The target was Arcve_1934, a UPF0292 family protein from Archaeoglobales, and the sequence used may represent a single domain of it. Its binding site was a largely helical surface on which aliphatic and aromatic side chains lay among arginines and acidic residues.

Target sequence: MNLEEFFEFVEIIDELRVRAEEGAVIIVEGSKDVEALRELGVQGEILKASALPTPLIVDEVGAREVIILTDWDRRGEILEKDLVRKFSSWGITPDVRIRKRLFALISKEITSIENLSAYYFRVRDELGRKRI

The binder was a nanobody (VHH), which began as: EVQLQESGGGLVQAGGSLRLSCAASGRTKSILVMGWFRQAPGKEREFVAEIRLGPDKEYYADSVKGRFTISRDNAKNTVYLQMNSLKPEDTAVYYCAADGLLYLFRAYWGQGTQVTVSS

The two are predicted to dock like this:
């Protein structure tokens, strides 16, 4: 990843952090994904799809803004589409664009949300240590 | 903006200990990592230690591992460097640094605090 791509990656994570602080609910697959997002400074409510059936997740979120961050594999894609369908039946359009924008930058490097924090620190160290 | 204030430097005999402090103020919520660098006269600034925040993970340069401990106070946005078993080669100006997502390549730096280890 070059410097310009890394800056774009950082801007996407910062957008996620700000929206979570403003009350958006983030949905990930499991506990290691939550840990990765916390290590990147993402606070707020993060729900684990592995912990609840999809209808209960929709019920738990209610009317709040929703951001879906499932892994970039077949299982994660199926889960994203299922969640979108369920939320749409309640008149809610979840944000899937952050997931898509991240994939466009990192798809050759990692395929899971749990690897985001390690990826960030590795690239930061490779690109940025001499500039500190 | 983030401001960093270092303290705790001074003169100490070899084998002694010092504790450096670095207090962060301003927009501290965007900080992901805080750490320490040092620079001896005529040498390049070198990494000493960092703590990555949330959950805390500590990383050390090989030259200080086992002798120095980095820690933080959750309530005060303050990071400490406990320096034990000090050697004359630890003599340097010690700088606190902070990094965040938004300011990756514009790390915030303190003014530095002198540590002098006499034999």
């Amino acid at each position: 990843m070059n410097l310009e791509e890394f800056f774009e990656f950082v801007e996407i994570i910062d957008e996620l952090r700000v929206r979570a602080e403003e009350g958006a609910v983030i949905i990930v697959e499991g506990s290691k994904d939550v840990e990765a997002l916390r290590e990147l400074g993402v606070q707020g409510e993060i729900l684990k799809a592995s912990a609840l059936p999809t209808p209960l997740i929709v019920d738990e979120v209610g009317a709040r803004e929703v951001i879906i961050l499932t892994d970039w594999d077949r299982r994660g894609e199926i889960l994203e589409k299922d969640l979108v369908r369920k939320f749409s039946s309640w008149g809610i359009t979840p944000d899937v664009r952050i997931r898509k924008r991240l994939f466009a930058l990192i798809s050759k490097e990692i395929t899971s949300i749990e690897n985001l924090s390690a990826y960030y620190f590795r690239v930061r160290d490779e690109l940025g240590r001499k500039r500190i | 903006e983030v401001q960093l204030q270092e303290s705790g430097g001074g003169l100490v005999q070899a084998g002694g200990s010092l504790r450096l402090s670095c207090a962060a103020s301003g927009r501290t919520k965007s900080i992901l990592v805080m750490g320490w660098f040092r620079q001896a006269p005529g040498k390049e600034r070198e990494f000493v230690a960092e703590i990555r925040l949330g959950p805390d993970k500590e990383y050390y340069a090989d030259s200080v591992k086992g002798r120095f401990t980095i820690s933080r106070d959750n309530a005060k946005n303050t990071v400490y460097l406990q320096m034990n078993s000090l050697k004359p080669e630890d003599t340097a100006v010690y700088y606190c640094a902070a990094d965040g997502l938004l300011y990756l390549f514009r790390a915030y730096w303190g003014q530095g605090t002198q540590v002098t280890v006499s034999s």

All structures and outcomes were computed, so each verdict on binding describes a modelled interface that no experiment has tested. Residues are numbered sequentially along each chain, without an antibody numbering scheme. Each candidate was made from, and compared with, the best design so far, called the parent.

In the starting model, the binder's CDR3 laid L101, L104 and F105 against mostly nonpolar parts of the target's helices. Binder E50 and D99 formed salt bridges with target R124, while binder K29, R52 and K57 paired with target E21, D125 and E39, respectively.

The first candidate, L32Y in CDR1, was a poorer predicted binder. The parent's leucine had rested against target L40 and Y120, whereas the tyrosine variant could not be placed reliably. A larger ring with a polar tip may have fitted this spot badly.

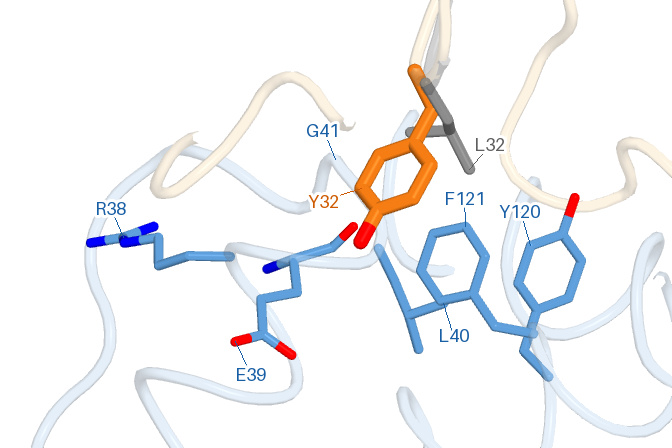
L32Y is overlaid on the parent's pose, with the old side chain gray, the new one orange and target residues, including L40 and Y120, blue. The close-ups each come from a single predicted structure, whose polar contacts are dashed; some don't hold up in repeat predictions, and the text doesn't count them.

At the same position, L32I was predicted to be neutral. Isoleucine kept the contact with target Y120 but lost that with L40, suggesting that a similarly sized hydrocarbon could serve despite different branching. The parent kept its leucine.

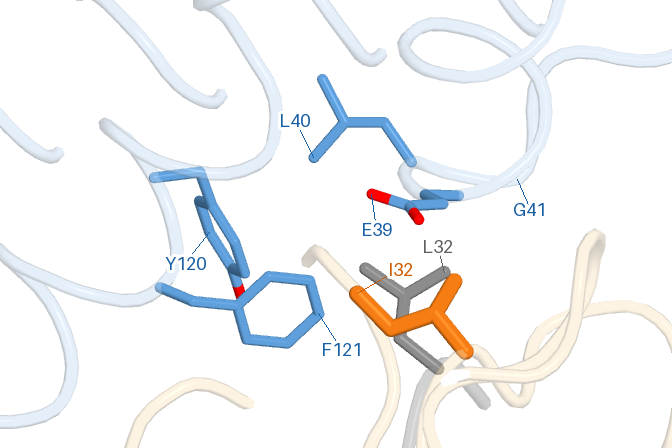
L32I is shown beside target L40, Y120 and F121.

In CDR3, L104E was predicted to be deleterious. Leucine had packed against target F6, and with glutamate no dependable binding geometry emerged. Pressing a carboxylate against a phenyl ring would probably cost hydration while returning little.

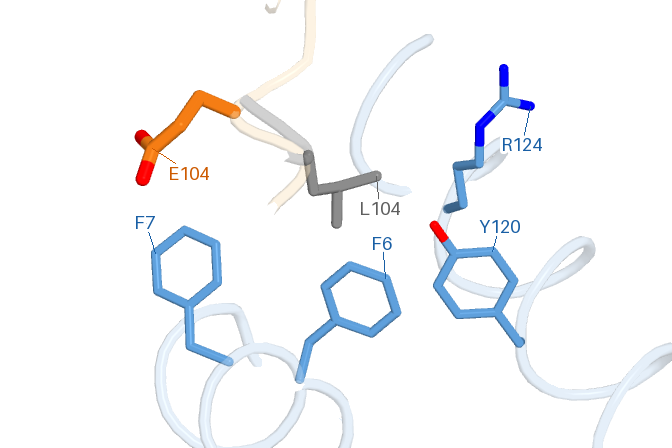
L104E is shown with target F6, F7, Y120 and R124.

The CDR3 substitution L101W left predicted binding about the same. Tryptophan retained leucine's contacts with target V10, I13 and Y120 and also reached D14, R17 and L40. Elsewhere, binder F105 gained target F7, but the backbone hydrogen bond between binder G54 and target E39 disappeared. There was apparently room for a large ring, yet the wider contact brought no net advantage, and the substitution was not kept.

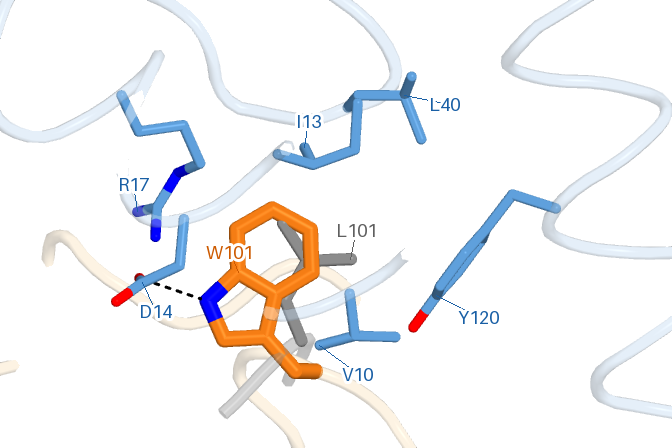
L101W is shown among target V10, I13, D14, R17, L40 and Y120.

With E50Y in CDR2, the nanobody became a far poorer predicted binder. Glutamate had formed a salt bridge with target R124, and the candidate had no trustworthy modelled pose. Loss of the charge pair was a likely cause, although the ring's bulk could also have contributed.

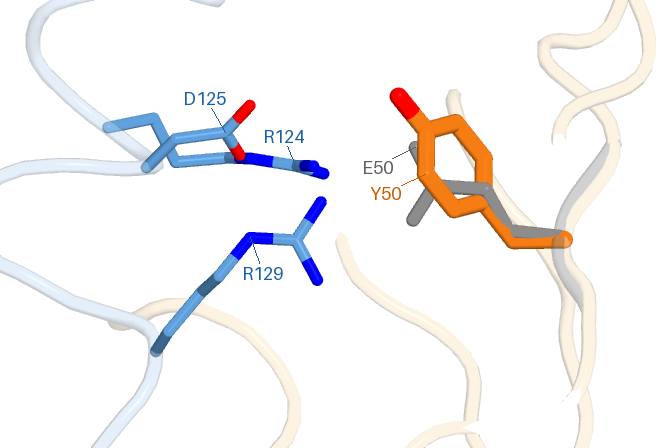
E50Y is superimposed on the parent's pose near target R124, D125 and R129.

Back in CDR1, L32R was predicted to be deleterious. A long, charged side chain replaced the leucine that had touched target L40 and Y120, and the binder's placement became uncertain. Target E39 lay nearby, but any attraction to it seemingly failed to make up for the nonpolar fit.

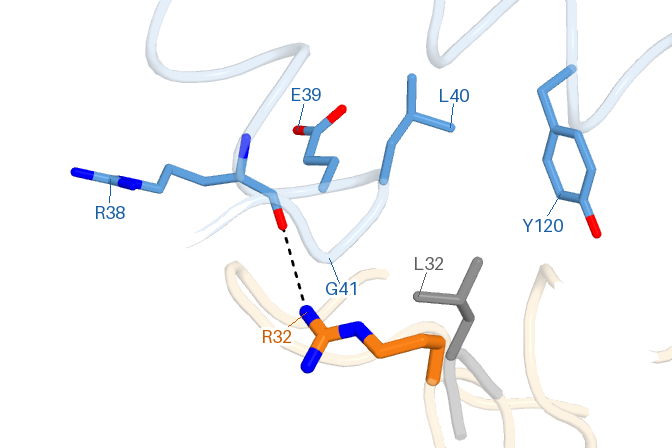
L32R is shown with target R38, E39, L40 and Y120.

The L32T candidate was a poorer predicted binder than the parent. Its model was too uncertain to show what became of the packing against target L40 and Y120. Threonine branches like the tolerated isoleucine, so its smaller size or its hydroxyl was a likelier liability than its branching.

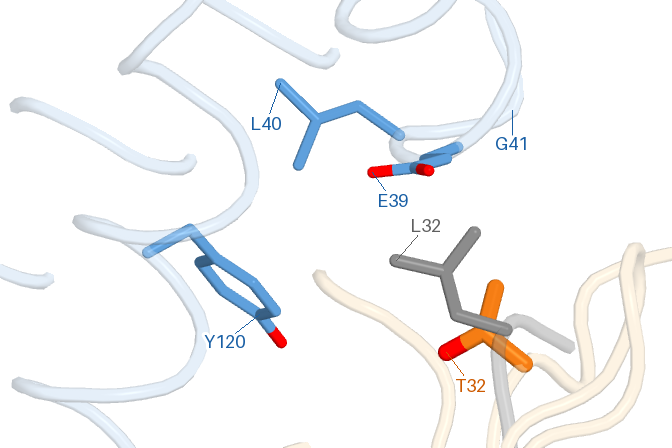
L32T is shown next to target E39, L40, G41 and Y120.

Lysine at this position, L32K, had a deleterious predicted effect. No reliable arrangement replaced leucine's contacts with target L40 and Y120. Taken together, the substitutions at binder position 32 suggested a preference for a medium-sized, wholly nonpolar side chain.

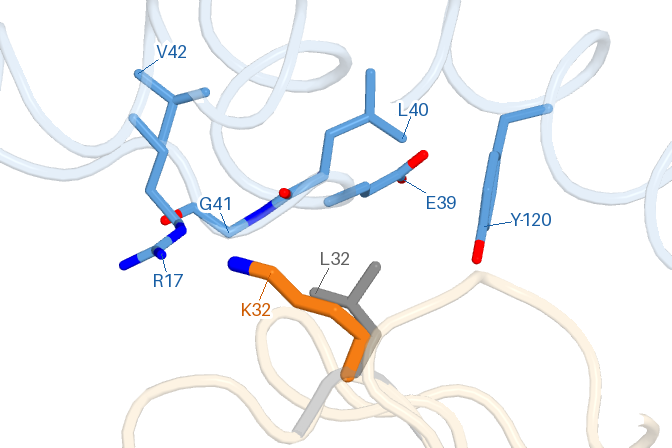
L32K is laid onto the parent's pose near target E39, L40 and Y120.

In CDR2, E50P was predicted to be strongly deleterious. It removed the carboxylate that had paired with target R124, and the complex could not be modelled with confidence. Proline may also have strained the backbone, but large setbacks from two such different replacements as proline and tyrosine pointed to the missing charge.

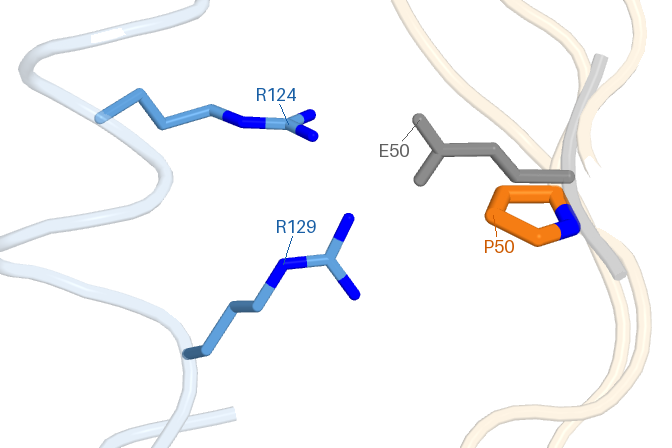
E50P is overlaid on the parent's pose beside target R124 and R129.

The CDR3 substitution F105E gave a poorer predicted binder. Phenylalanine had lain against target L3, L127, G128 and R131, spanning helices from both ends of the chain. The glutamate variant found no convincing pose, so the chance of pairing with target R131 apparently could not compensate for the ring.

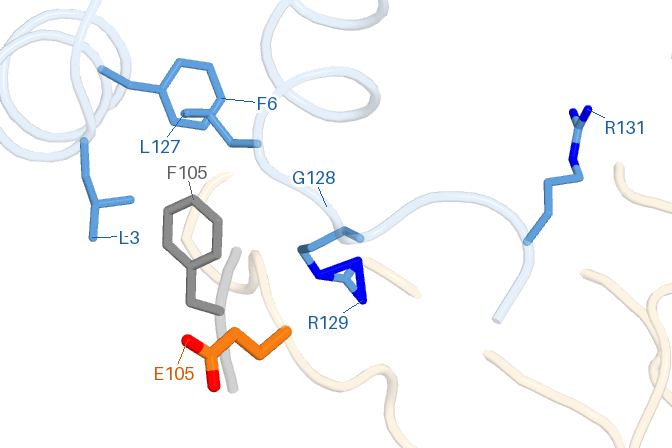
F105E is shown among target L3, F6, L127, G128 and R131.

Serine in the same place, F105S, was predicted to be deleterious. The ring that had covered target L3 and L127 was again absent, and the binding geometry was again unresolved. Because serine is uncharged, lost hydrophobic packing offered the simplest explanation for both results.

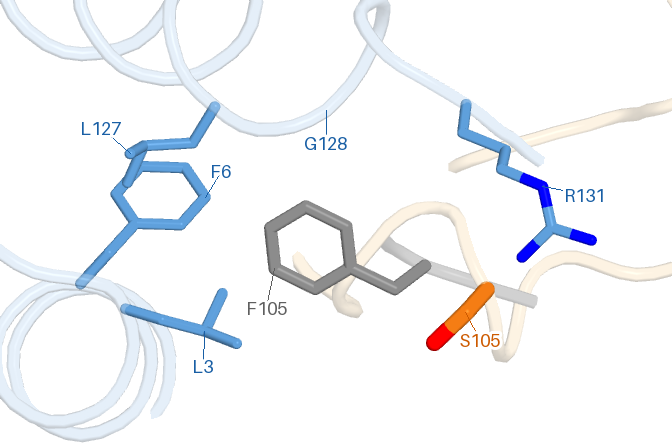
F105S is shown with target L3, F6, L127, G128 and R131.

G100W, also in CDR3, made no clear difference to predicted binding. Glycine had only grazed target Y120, whereas tryptophan leaned on target D14 and R17, and the binder shifted. Binder L102 gained a backbone hydrogen bond to target Y120, and binder Y103 and F105 reached target F7. In exchange, binder L32, G54 and F105 lost their respective contacts with target Y120, E39 and G128. The gains and losses appeared to cancel, and the parent stayed unchanged.

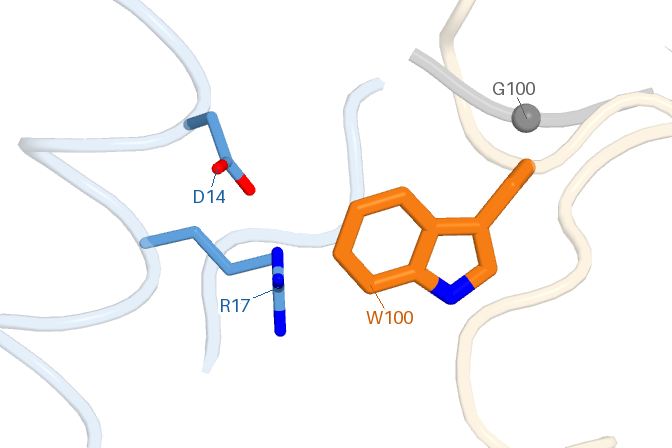
G100W is shown against target D14 and R17.

In CDR1, S30D produced a better predicted binder. Serine had made no consistent contact, whereas aspartate formed a salt bridge with target R17. Binder F105 also picked up contacts with target F7 and R124. The benefit plausibly came from adding a charge pair without giving up an existing interaction, and this candidate became the parent.

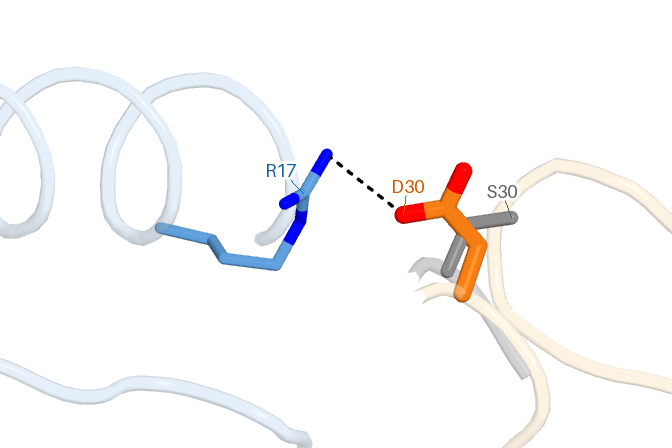
S30D is shown beside target R17.

On that background, R106Y in CDR3 was predicted to be strongly beneficial. Arginine had lacked a steady partner, while tyrosine packed against I132, the target's last residue. Besides supplying a ring, the substitution removed a positive charge near an arginine-rich helix, and either effect may have helped. The gain came even though binder F105 lost target F7 and binder R27 approached the like-charged target R17. S30D+R106Y was carried forward.

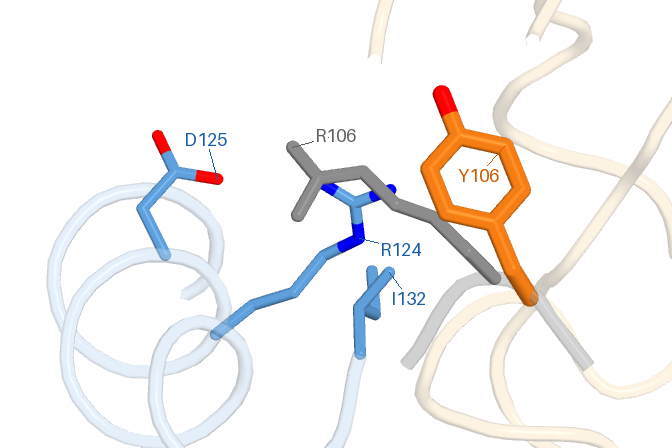
R106Y is shown with target R124, D125 and I132.

Adding P55S in CDR2 made a better predicted binder. Proline and serine both packed against target E39, so the local contacts did not explain the difference. Binder R27 no longer sat close to target R17, which may have eased repulsion, although the link to serine was unclear. The substitution was kept.

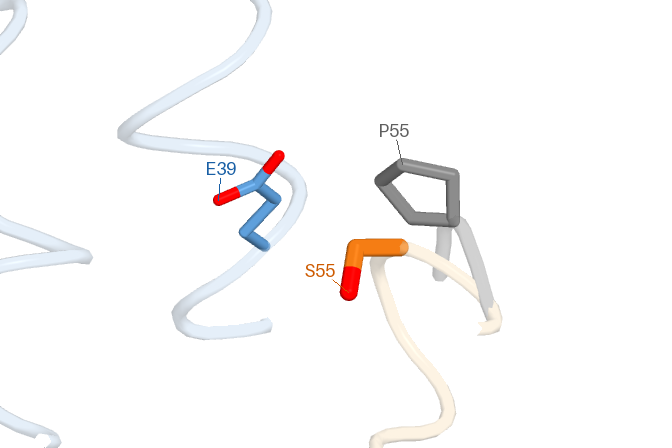
P55S is shown next to target E39.

The best design overall was S30D+R106Y+P55S, a far better predicted binder than the starting nanobody, with a confidently modelled interface.

Its sequence was: EVQLQESGGGLVQAGGSLRLSCAASGRTKDILVMGWFRQAPGKEREFVAEIRLGSDKEYYADSVKGRFTISRDNAKNTVYLQMNSLKPEDTAVYYCAADGLLYLFYAYWGQGTQVTVSS

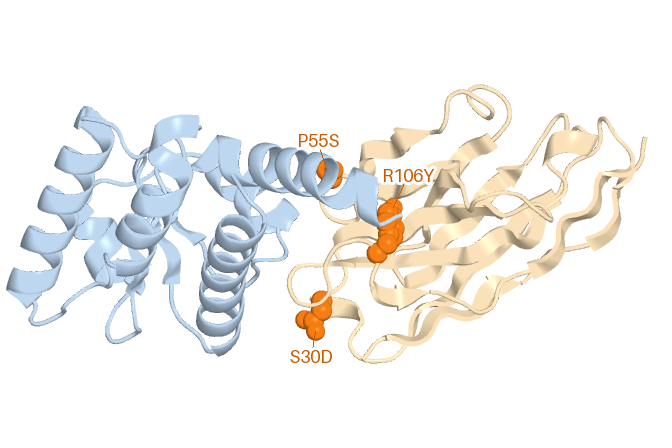
The whole final complex is shown with the target pale blue, the binder pale orange and the side chains changed by S30D+R106Y+P55S as orange spheres.

Against this target, the predictions favored hydrophobic packing supported by acidic partners for the target's arginines. On the binder, that meant a medium aliphatic residue at position 32 facing target Y120, leucine or tryptophan at 101 over target V10 and I13, leucine at 104 against target F6, and phenylalanine at 105 between target L3 and L127. Binder E50, accompanied by D99, paired with target R124 and was the most sensitive position tested. The models also preferred aspartate at binder position 30 for target R17, tyrosine at 106 for target I132 and, for less evident reasons, serine at 55. They argued against removing the charge at 50, putting charged or polar side chains at 32 or 105, or placing an acid at 104, and they offered no reward for extra bulk at 100 or 101.